Designing a nanobody against a Planctomycetota ribosome hibernation promoting factor

Target, ribosome hibernation promoting factor: MQLNMTGRHIDISDAMRDYSQGKVDKLARYYDRITSVDVICEQEASRYRVEMVVRADHKHTFVAHVDASEFYEAVDLLVDKMGRQLTDHKDKVRNRKHSKTGLRMPEAE

Starting nanobody, numbered sequentially along the chain: EVQLVESGGGVVQPGGSLRLSCVASRIIFRLGDMAWYRQTPGNQRDWLATIFDNGKPFYADSVKGRFTVSRDNAKNTVYLQMNSLRPEDTALYYCRDSDRGYWGQGTLVTVSS

Predicted complex (target, then binder):
């Protein structure tokens, strides 16, 4: 999954990129139509403000942000928040599909 | 109904070592990406380390080089090896399953002369 990271007042280390990529890759468990993710990190004193922008098929965009004392903690919280948004969106899309009649389902693997 | 159970806390002198363990209360529950936190009275929980289910570890700057997180997926167990302990490491230590948001009840570590 494509991840872009931007740091404001902070350099983004290889460890920060690796951690973020590992957590972002698990977003697909919530919704499989994600095309890209942007993570914007800003440090102010001893706090991190981290924003996540998830882009999906059909130009859908989801935004979340958190504040935390550690970057890695912020990413964990952010993935939790984003997972809830993606689950809610997936449920709305599935509900609209289930209202159609005459659904054809192939039996092949 | 699923609880995480930490063990291995205790009293140790400065410069000493302890190894904490974390398991799930139910054998069938597979641990996900796991994290260690600690908390002192009157403060928020501080993140210390995360280990992904593939074994890749990450550390807070305050413990890098002294603490090592590891896992044994065959035993469904996560460990925190703490070396060169200092009095400021005295805290209640928690494990957390980051995939599901479950917390343990904590194990107390006291570092004093």
């Amino acid at each position: 999954m494509q991840l872009n990271m931007t740091g404001r007042h902070i350099d983004i280390s290889d460890a920060m990129r690796d951690y973020s990529q590992g957590k972002v890759d698990k977003l697909a468990r919530y919704y499989d139509r994600i095309t890209s993710v942007d993570v914007i990190c800003e440090q102010e004193a001893s706090r991190y403000r981290v924003e996540m922008v998830v882009r999906a098929d059909h130009k859908h965009t989801f935004v979340a942000h958190v504040d935390a004392s550690e970057f890695y903690e912020a990413v964990d919280l952010l993935v939790d928040k984003m997972g809830r948004q993606l689950t809610d969106h997936k449920d709305k899309v599935r509900n609209r599909k289930h209202s159609k009649t005459g659904l054809r389902m192939p039996e092949a693997e | 109904e699923v609880q995480l159970v930490e063990s291995g806390g205790g009293v140790v002198q400065p410069g000493g070592s302890l190894r904490l363990s974390c398991v799930a209360s139910r054998i069938i529950f597979r641990l996900g990406d796991m994290a260690w936190y600690r908390q002192t009275p009157g403060n928020q929980r501080d993140w210390l380390a995360t280990i992904f289910d593939n074994g890749k570890p990450f550390y807070a700057d305050s413990v890098k080089g002294r603490f090592t997180v590891s896992r044994d997926n065959a035993k469904n167990t996560v460990y925190l090896q703490m070396n060169s302990l200092r009095p400021e490491d005295t805290a209640l230590y928690y494990c957390r399953d980051s995939d599901r948001g479950y917390w343990g009840q904590g194990t107390l570590v006291t570092v004093s002369s």

All structures and outcomes described here are computational predictions, not measurements.

Round 1. Swap in F29S/D53E/F58A and the nanobody ends up a stronger predicted binder. Binder D53 in CDR2 forms a salt bridge with target K26, whereas the longer E53 reaches both K26 and R29. F58A gives up packing against target A15, D18, Y19 and Y72, and binder position 29 has no lasting contact in either form. The pose shifts: binder Y37 gains a hydrogen bond and packing with target E70, and binder R96 gains a salt bridge with target D76. Binder W47 leaves target E70, and the binder also loses the T50 hydrogen bond to target Y19 and the K56 salt bridge to target D18. No single swap can be credited, and all three are carried forward.

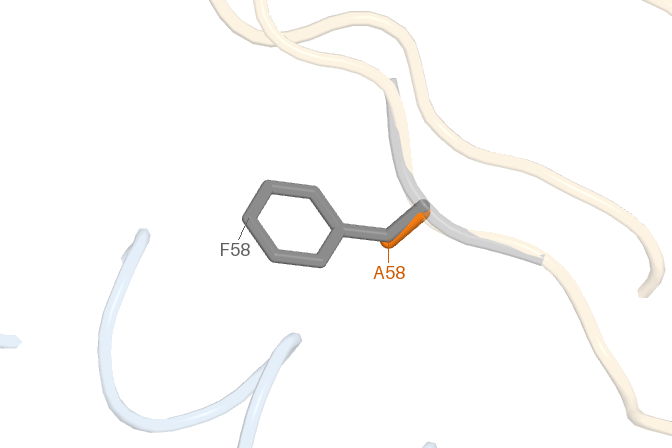
F58A, with the old binder laid onto the new pose, shows the old side chain in gray and the new in orange, with no target residue (blue in other close-ups) near enough to draw. These views use one predicted model apiece and draw its polar contacts as dashes; the text goes by what most predictions agree on, which may be fewer bonds.

Round 2. Predicted affinity for the K56I variant falls sharply. Binder K56 has no persistent target contact in the best design so far, yet the variant cannot be placed reliably on the target. The contacts do not explain the loss, and the swap is dropped.

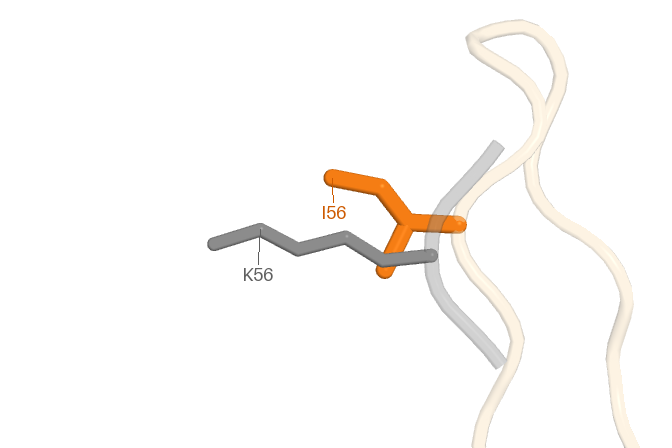
K56I, with no target residue near enough to draw.

Round 3. The modelled interface after F52W is plausibly far less stable. Binder F52 in CDR2 lies against Y19, G22 and K23 on a target helix, and tryptophan leaves no dependable pose. The larger ring may not fit so close to the helix. F52 stays.

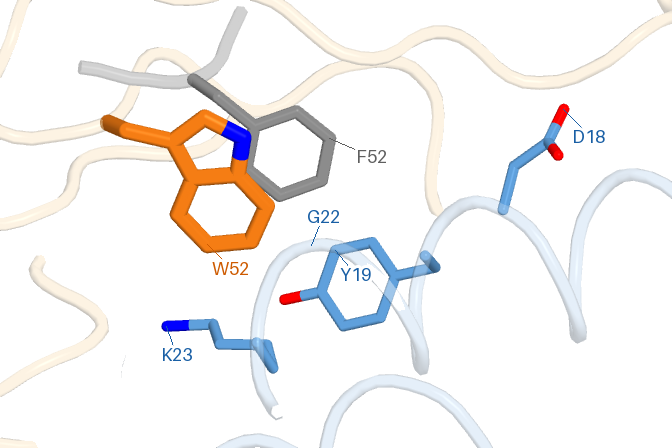
F52W beside target D18, Y19, G22 and K23.

Round 4. Against the target, F52S/R96I is predicted to perform far worse than the best design so far. The swaps remove the ring covering target Y19, G22 and K23 and the CDR3 arginine paired with target E73 and D76. Either loss could account for the lack of a convincing pose, and neither swap is kept.

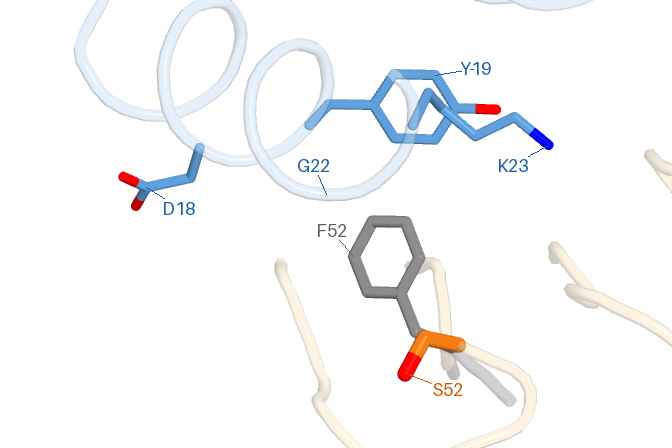
F52S, laid onto the earlier pose, beside target D18, Y19, G22 and K23.

Round 5. Swap in D33T/S98H and the nanobody is expected to bind much more weakly. Binder D33 in CDR1 forms salt bridges with target K23 and K26, while binder S98 only grazes target Y19, K23 and D76. The variant has no reliable placement and is discarded. Losing the acid is a likely cause, although the bulkier histidine may contribute.

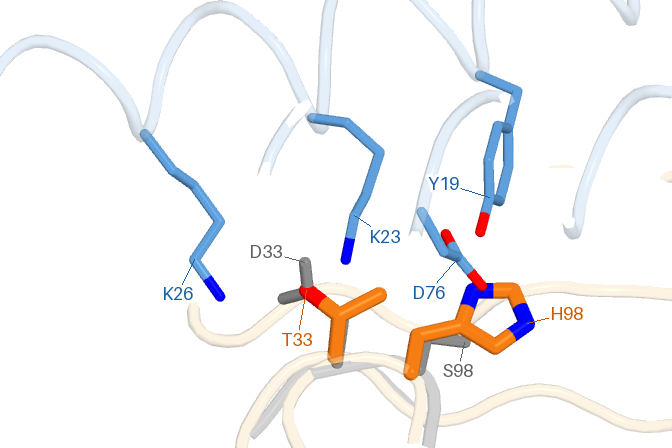
D33T/S98H, laid onto the earlier pose, beside target Y19, K23, K26 and D76.

Round 6. Predicted affinity for T50R/Y59S goes far down. In CDR2, binder T50 rests against target Y19, and binder Y59 brushes target A15. No credible pose remains, perhaps because a long, charged arginine crowds the space that threonine fills, but the swaps are not separated. Both are dropped.

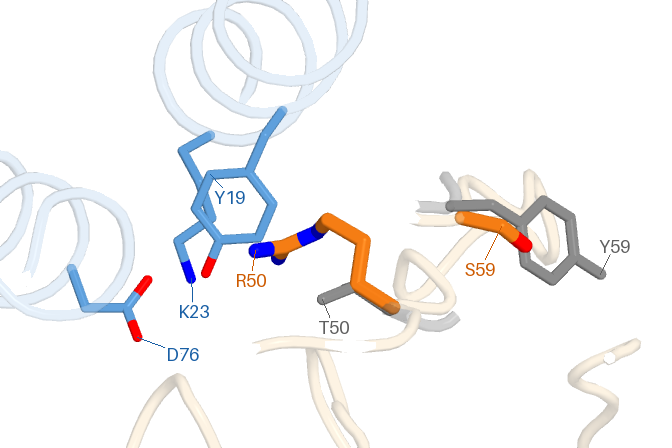
T50R/Y59S, laid onto the earlier pose, beside target Y19, K23 and D76.

Round 7. The computed interface after S29F/E53D/K56D is plausibly much less stable. Of the three binder residues replaced, only E53 holds steady contacts, its salt bridges with target K26 and R29. Shortening it may weaken them, but the starting design forms an interface with D53, so this alone need not explain the variant's uncertain placement. None of the swaps is kept.

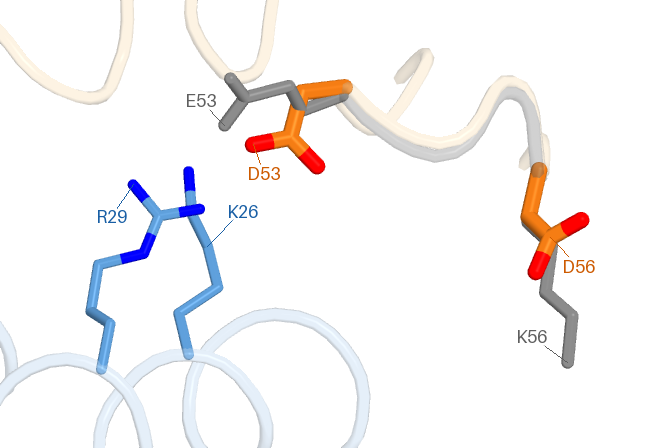
E53D/K56D, laid onto the earlier pose, beside target K26 and R29.

Round 8. The E53D/S98Y variant performs far worse in prediction than the best design so far. It yields no trustworthy pose and is set aside. The shorter acid may no longer span target K26 and R29, or tyrosine may be too large where binder S98 skims target Y19, K23 and D76.

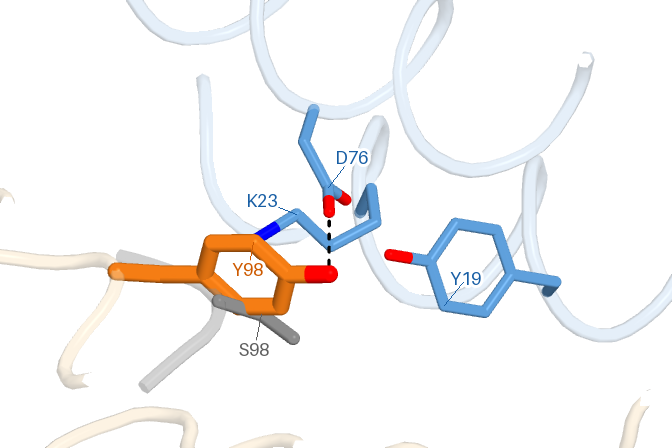
S98Y beside target Y19, K23 and D76.

Round 9. Swap in D33G/Y59R and the result is a far weaker predicted binder. Glycine removes the carboxylate that pairs with target K23 and K26, while arginine replaces a tyrosine in marginal contact with target A15. The lost salt bridges seem the likelier reason that no clear pose emerges, though the pair cannot establish this. Both swaps are discarded.

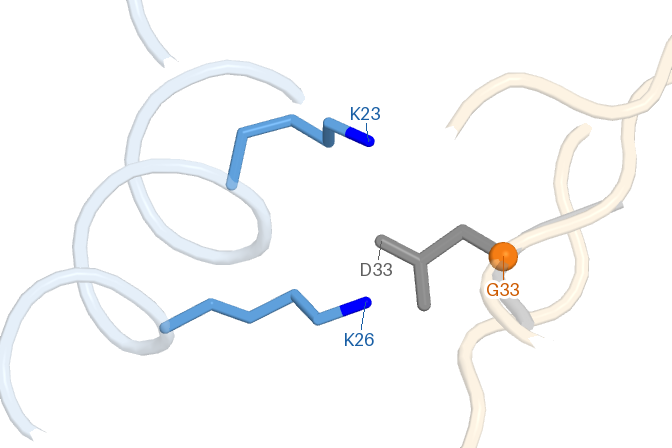
D33G, laid onto the earlier pose, beside target K23 and K26.

Round 10. Predicted affinity for T50M/F52Y drops steeply. Binder T50 and F52 both lie against target Y19, and both swaps add bulk there. Crowding could explain why the variant cannot be placed with confidence. It is not carried forward.

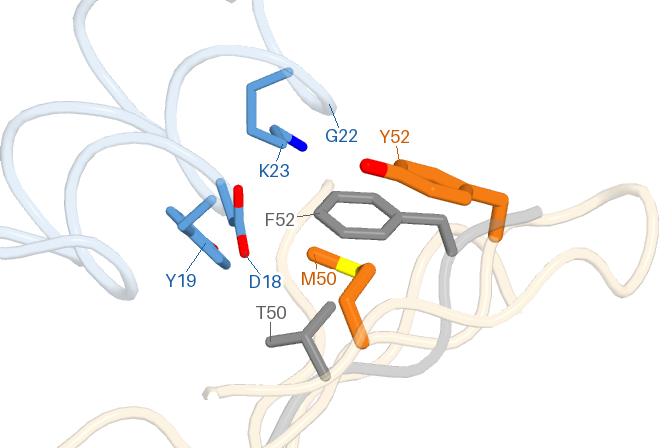
T50M/F52Y beside target D18, Y19, G22 and K23.

Round 11. After R96F, the modelled interface is plausibly far less stable. Phenylalanine cannot replace the salt bridges from binder R96 to target E73 and D76, and no dependable pose results. This single swap suggests that the current pose relies on a positive charge facing these acids. R96 stays.

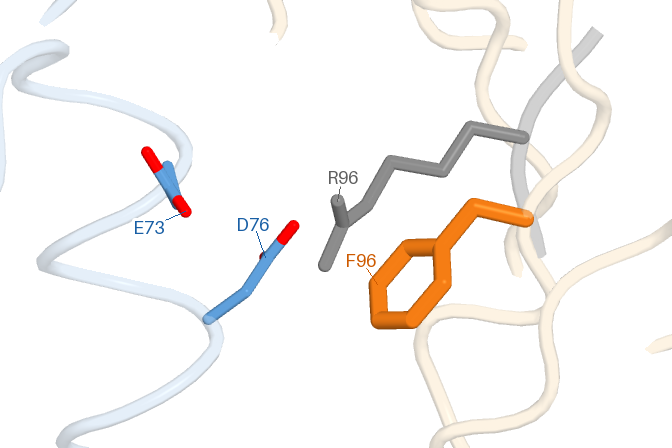
R96F beside target E73 and D76.

Round 12. Against the target, F52Q/Y59I is predicted to perform better than the best design so far. Binder Q52 retains the packing against target Y19, G22 and K23 and adds a hydrogen bond to the Y19 backbone. Binder I59 loses the light contact that tyrosine makes with target A15. As the pose shifts, binder W47 settles against target E70 and E73, and binder T50 forms a hydrogen bond with target D76. In exchange, binder Y37 lets go of target E70, and binder R96 loses its salt bridge with target D76. Both swaps are carried forward.

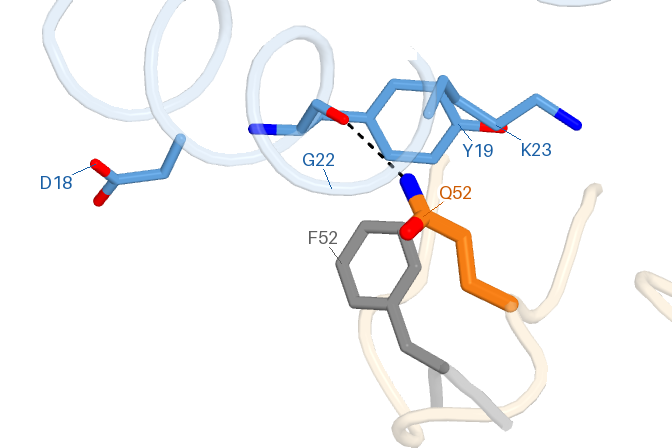
F52Q beside target D18, Y19, G22 and K23.

Round 13. Swap in Q52F and the nanobody ends up a much weaker predicted binder. Phenylalanine still covers target Y19, G22 and K23 but cannot make the backbone hydrogen bond. Binder W47 moves from target E70 and E73 to Y19, and target D76 trades its hydrogen bond with binder T50 for contacts with binder R96 and S98. Because I59 is unchanged, this reversal isolates the benefit of glutamine, whose amide probably helps set the pose. Q52 stays.

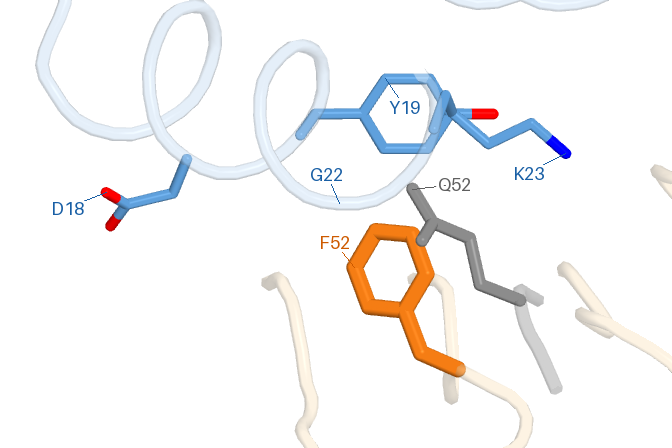
Q52F beside target D18, Y19, G22 and K23.

Round 14. Predicted affinity for D33I/Q52E goes down sharply. Isoleucine cannot form salt bridges with target K23 and K26. Glutamate has nearly the shape of glutamine but lacks an amide to donate a hydrogen bond to the backbone of target Y19. Either change might leave the pose unresolved, and both are dropped.

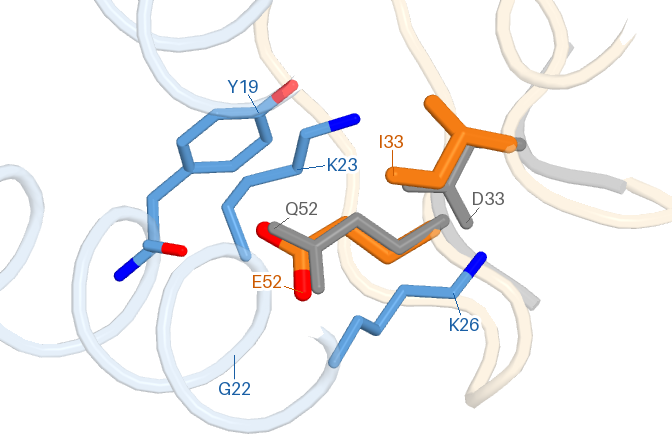
D33I/Q52E, laid onto the earlier pose, beside target Y19, G22, K23 and K26.

Round 15. The computed interface after Q52Y is plausibly far less stable. No reliable pose is found, and Q52 is retained. Tyrosine can donate a hydrogen bond, but its rigid ring probably cannot present the donor to the backbone of target Y19 as glutamine does.

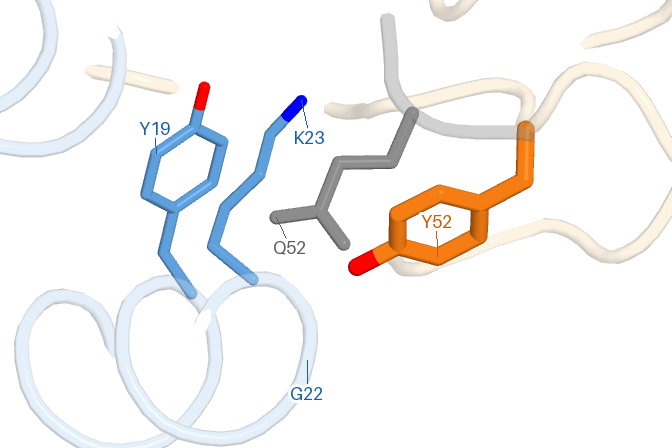
Q52Y beside target Y19, G22 and K23.

Round 16. The D33K variant is expected to perform far worse than the best design so far. It has no convincing placement and is rejected. Lysine puts a positive charge where aspartate pairs with target K23 and K26, presumably turning attraction into repulsion. A need for the acid would also fit the paired swaps containing D33T, D33G and D33I.

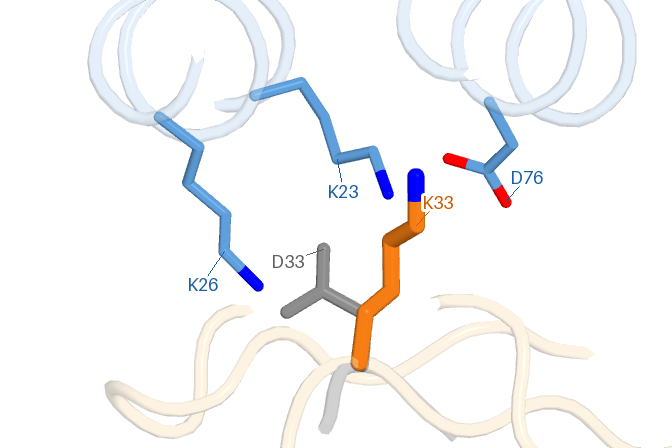
D33K, laid onto the earlier pose, beside target K23, K26 and D76.

Round 17. Swap in K56I and the nanobody ends up a stronger predicted binder. Binder K56 now lies against target D18, whereas I56 rests on target Y19, whose ring suits a hydrophobic neighbor. The same swap is strongly unfavorable in round 2, so its value depends on the background, possibly through the pose adopted after F52Q/Y59I. The swap is kept.

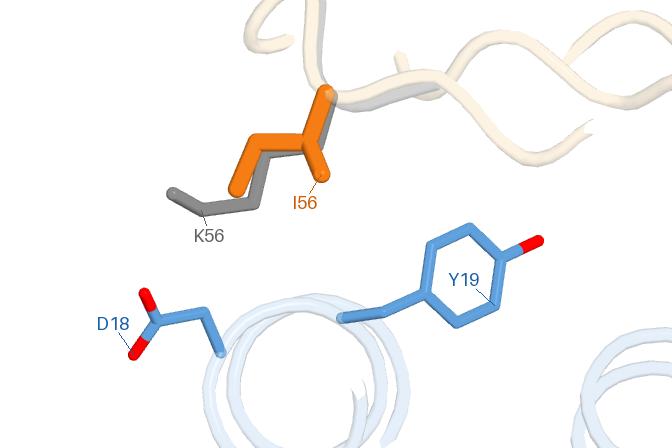
K56I beside target D18 and Y19.

The best design overall is that of round 17. It carries F29S/F52Q/D53E/K56I/F58A/Y59I, has a confidently modelled interface and is predicted to bind far better than the starting nanobody.

Final nanobody: EVQLVESGGGVVQPGGSLRLSCVASRIISRLGDMAWYRQTPGNQRDWLATIQENGIPAIADSVKGRFTVSRDNAKNTVYLQMNSLRPEDTALYYCRDSDRGYWGQGTLVTVSS

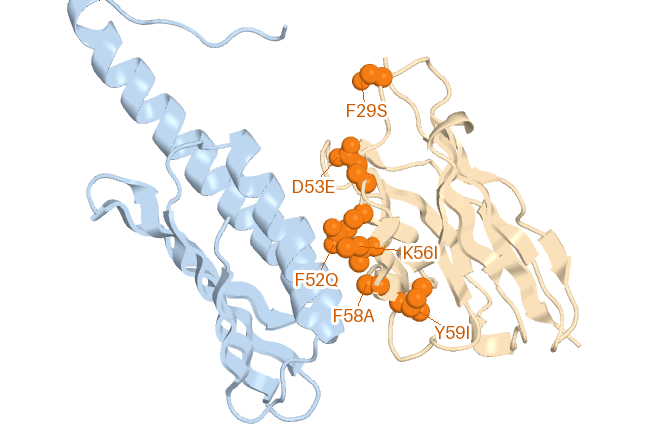
The final complex, with the target in pale blue, the binder in pale orange and the side chains that differ from the start as orange spheres.

The predictions favor a binder that meets the target's basic K23, K26 and R29 with acids. Binder D33 pairs with the two lysines, E53 with K26 and R29, and D99 with K26. Around target Y19, they favor glutamine at binder position 52, which combines packing with a backbone hydrogen bond, accompanied by the small or aliphatic T50, I56 and A58. Isoleucine at 56 helps only once F52Q/Y59I is present.

On the target's acidic side, binder T50 forms a hydrogen bond with target D76, and the large ring of framework residue W47 covers target E70, Y72 and E73. Binder A60 and D61 also meet target E70, with D61 making a backbone hydrogen bond despite the nearby like charge.

The predictions argue against removing or reversing the charge of binder D33 and against aromatic rings in place of Q52. Replacing binder R96 is costly when it pairs with target E73 and D76, although it is not among the main final contacts. Larger side chains at binder positions 50 and 98 and a shorter acid at 53 also appear unfavorable, but that evidence comes only from combined swaps.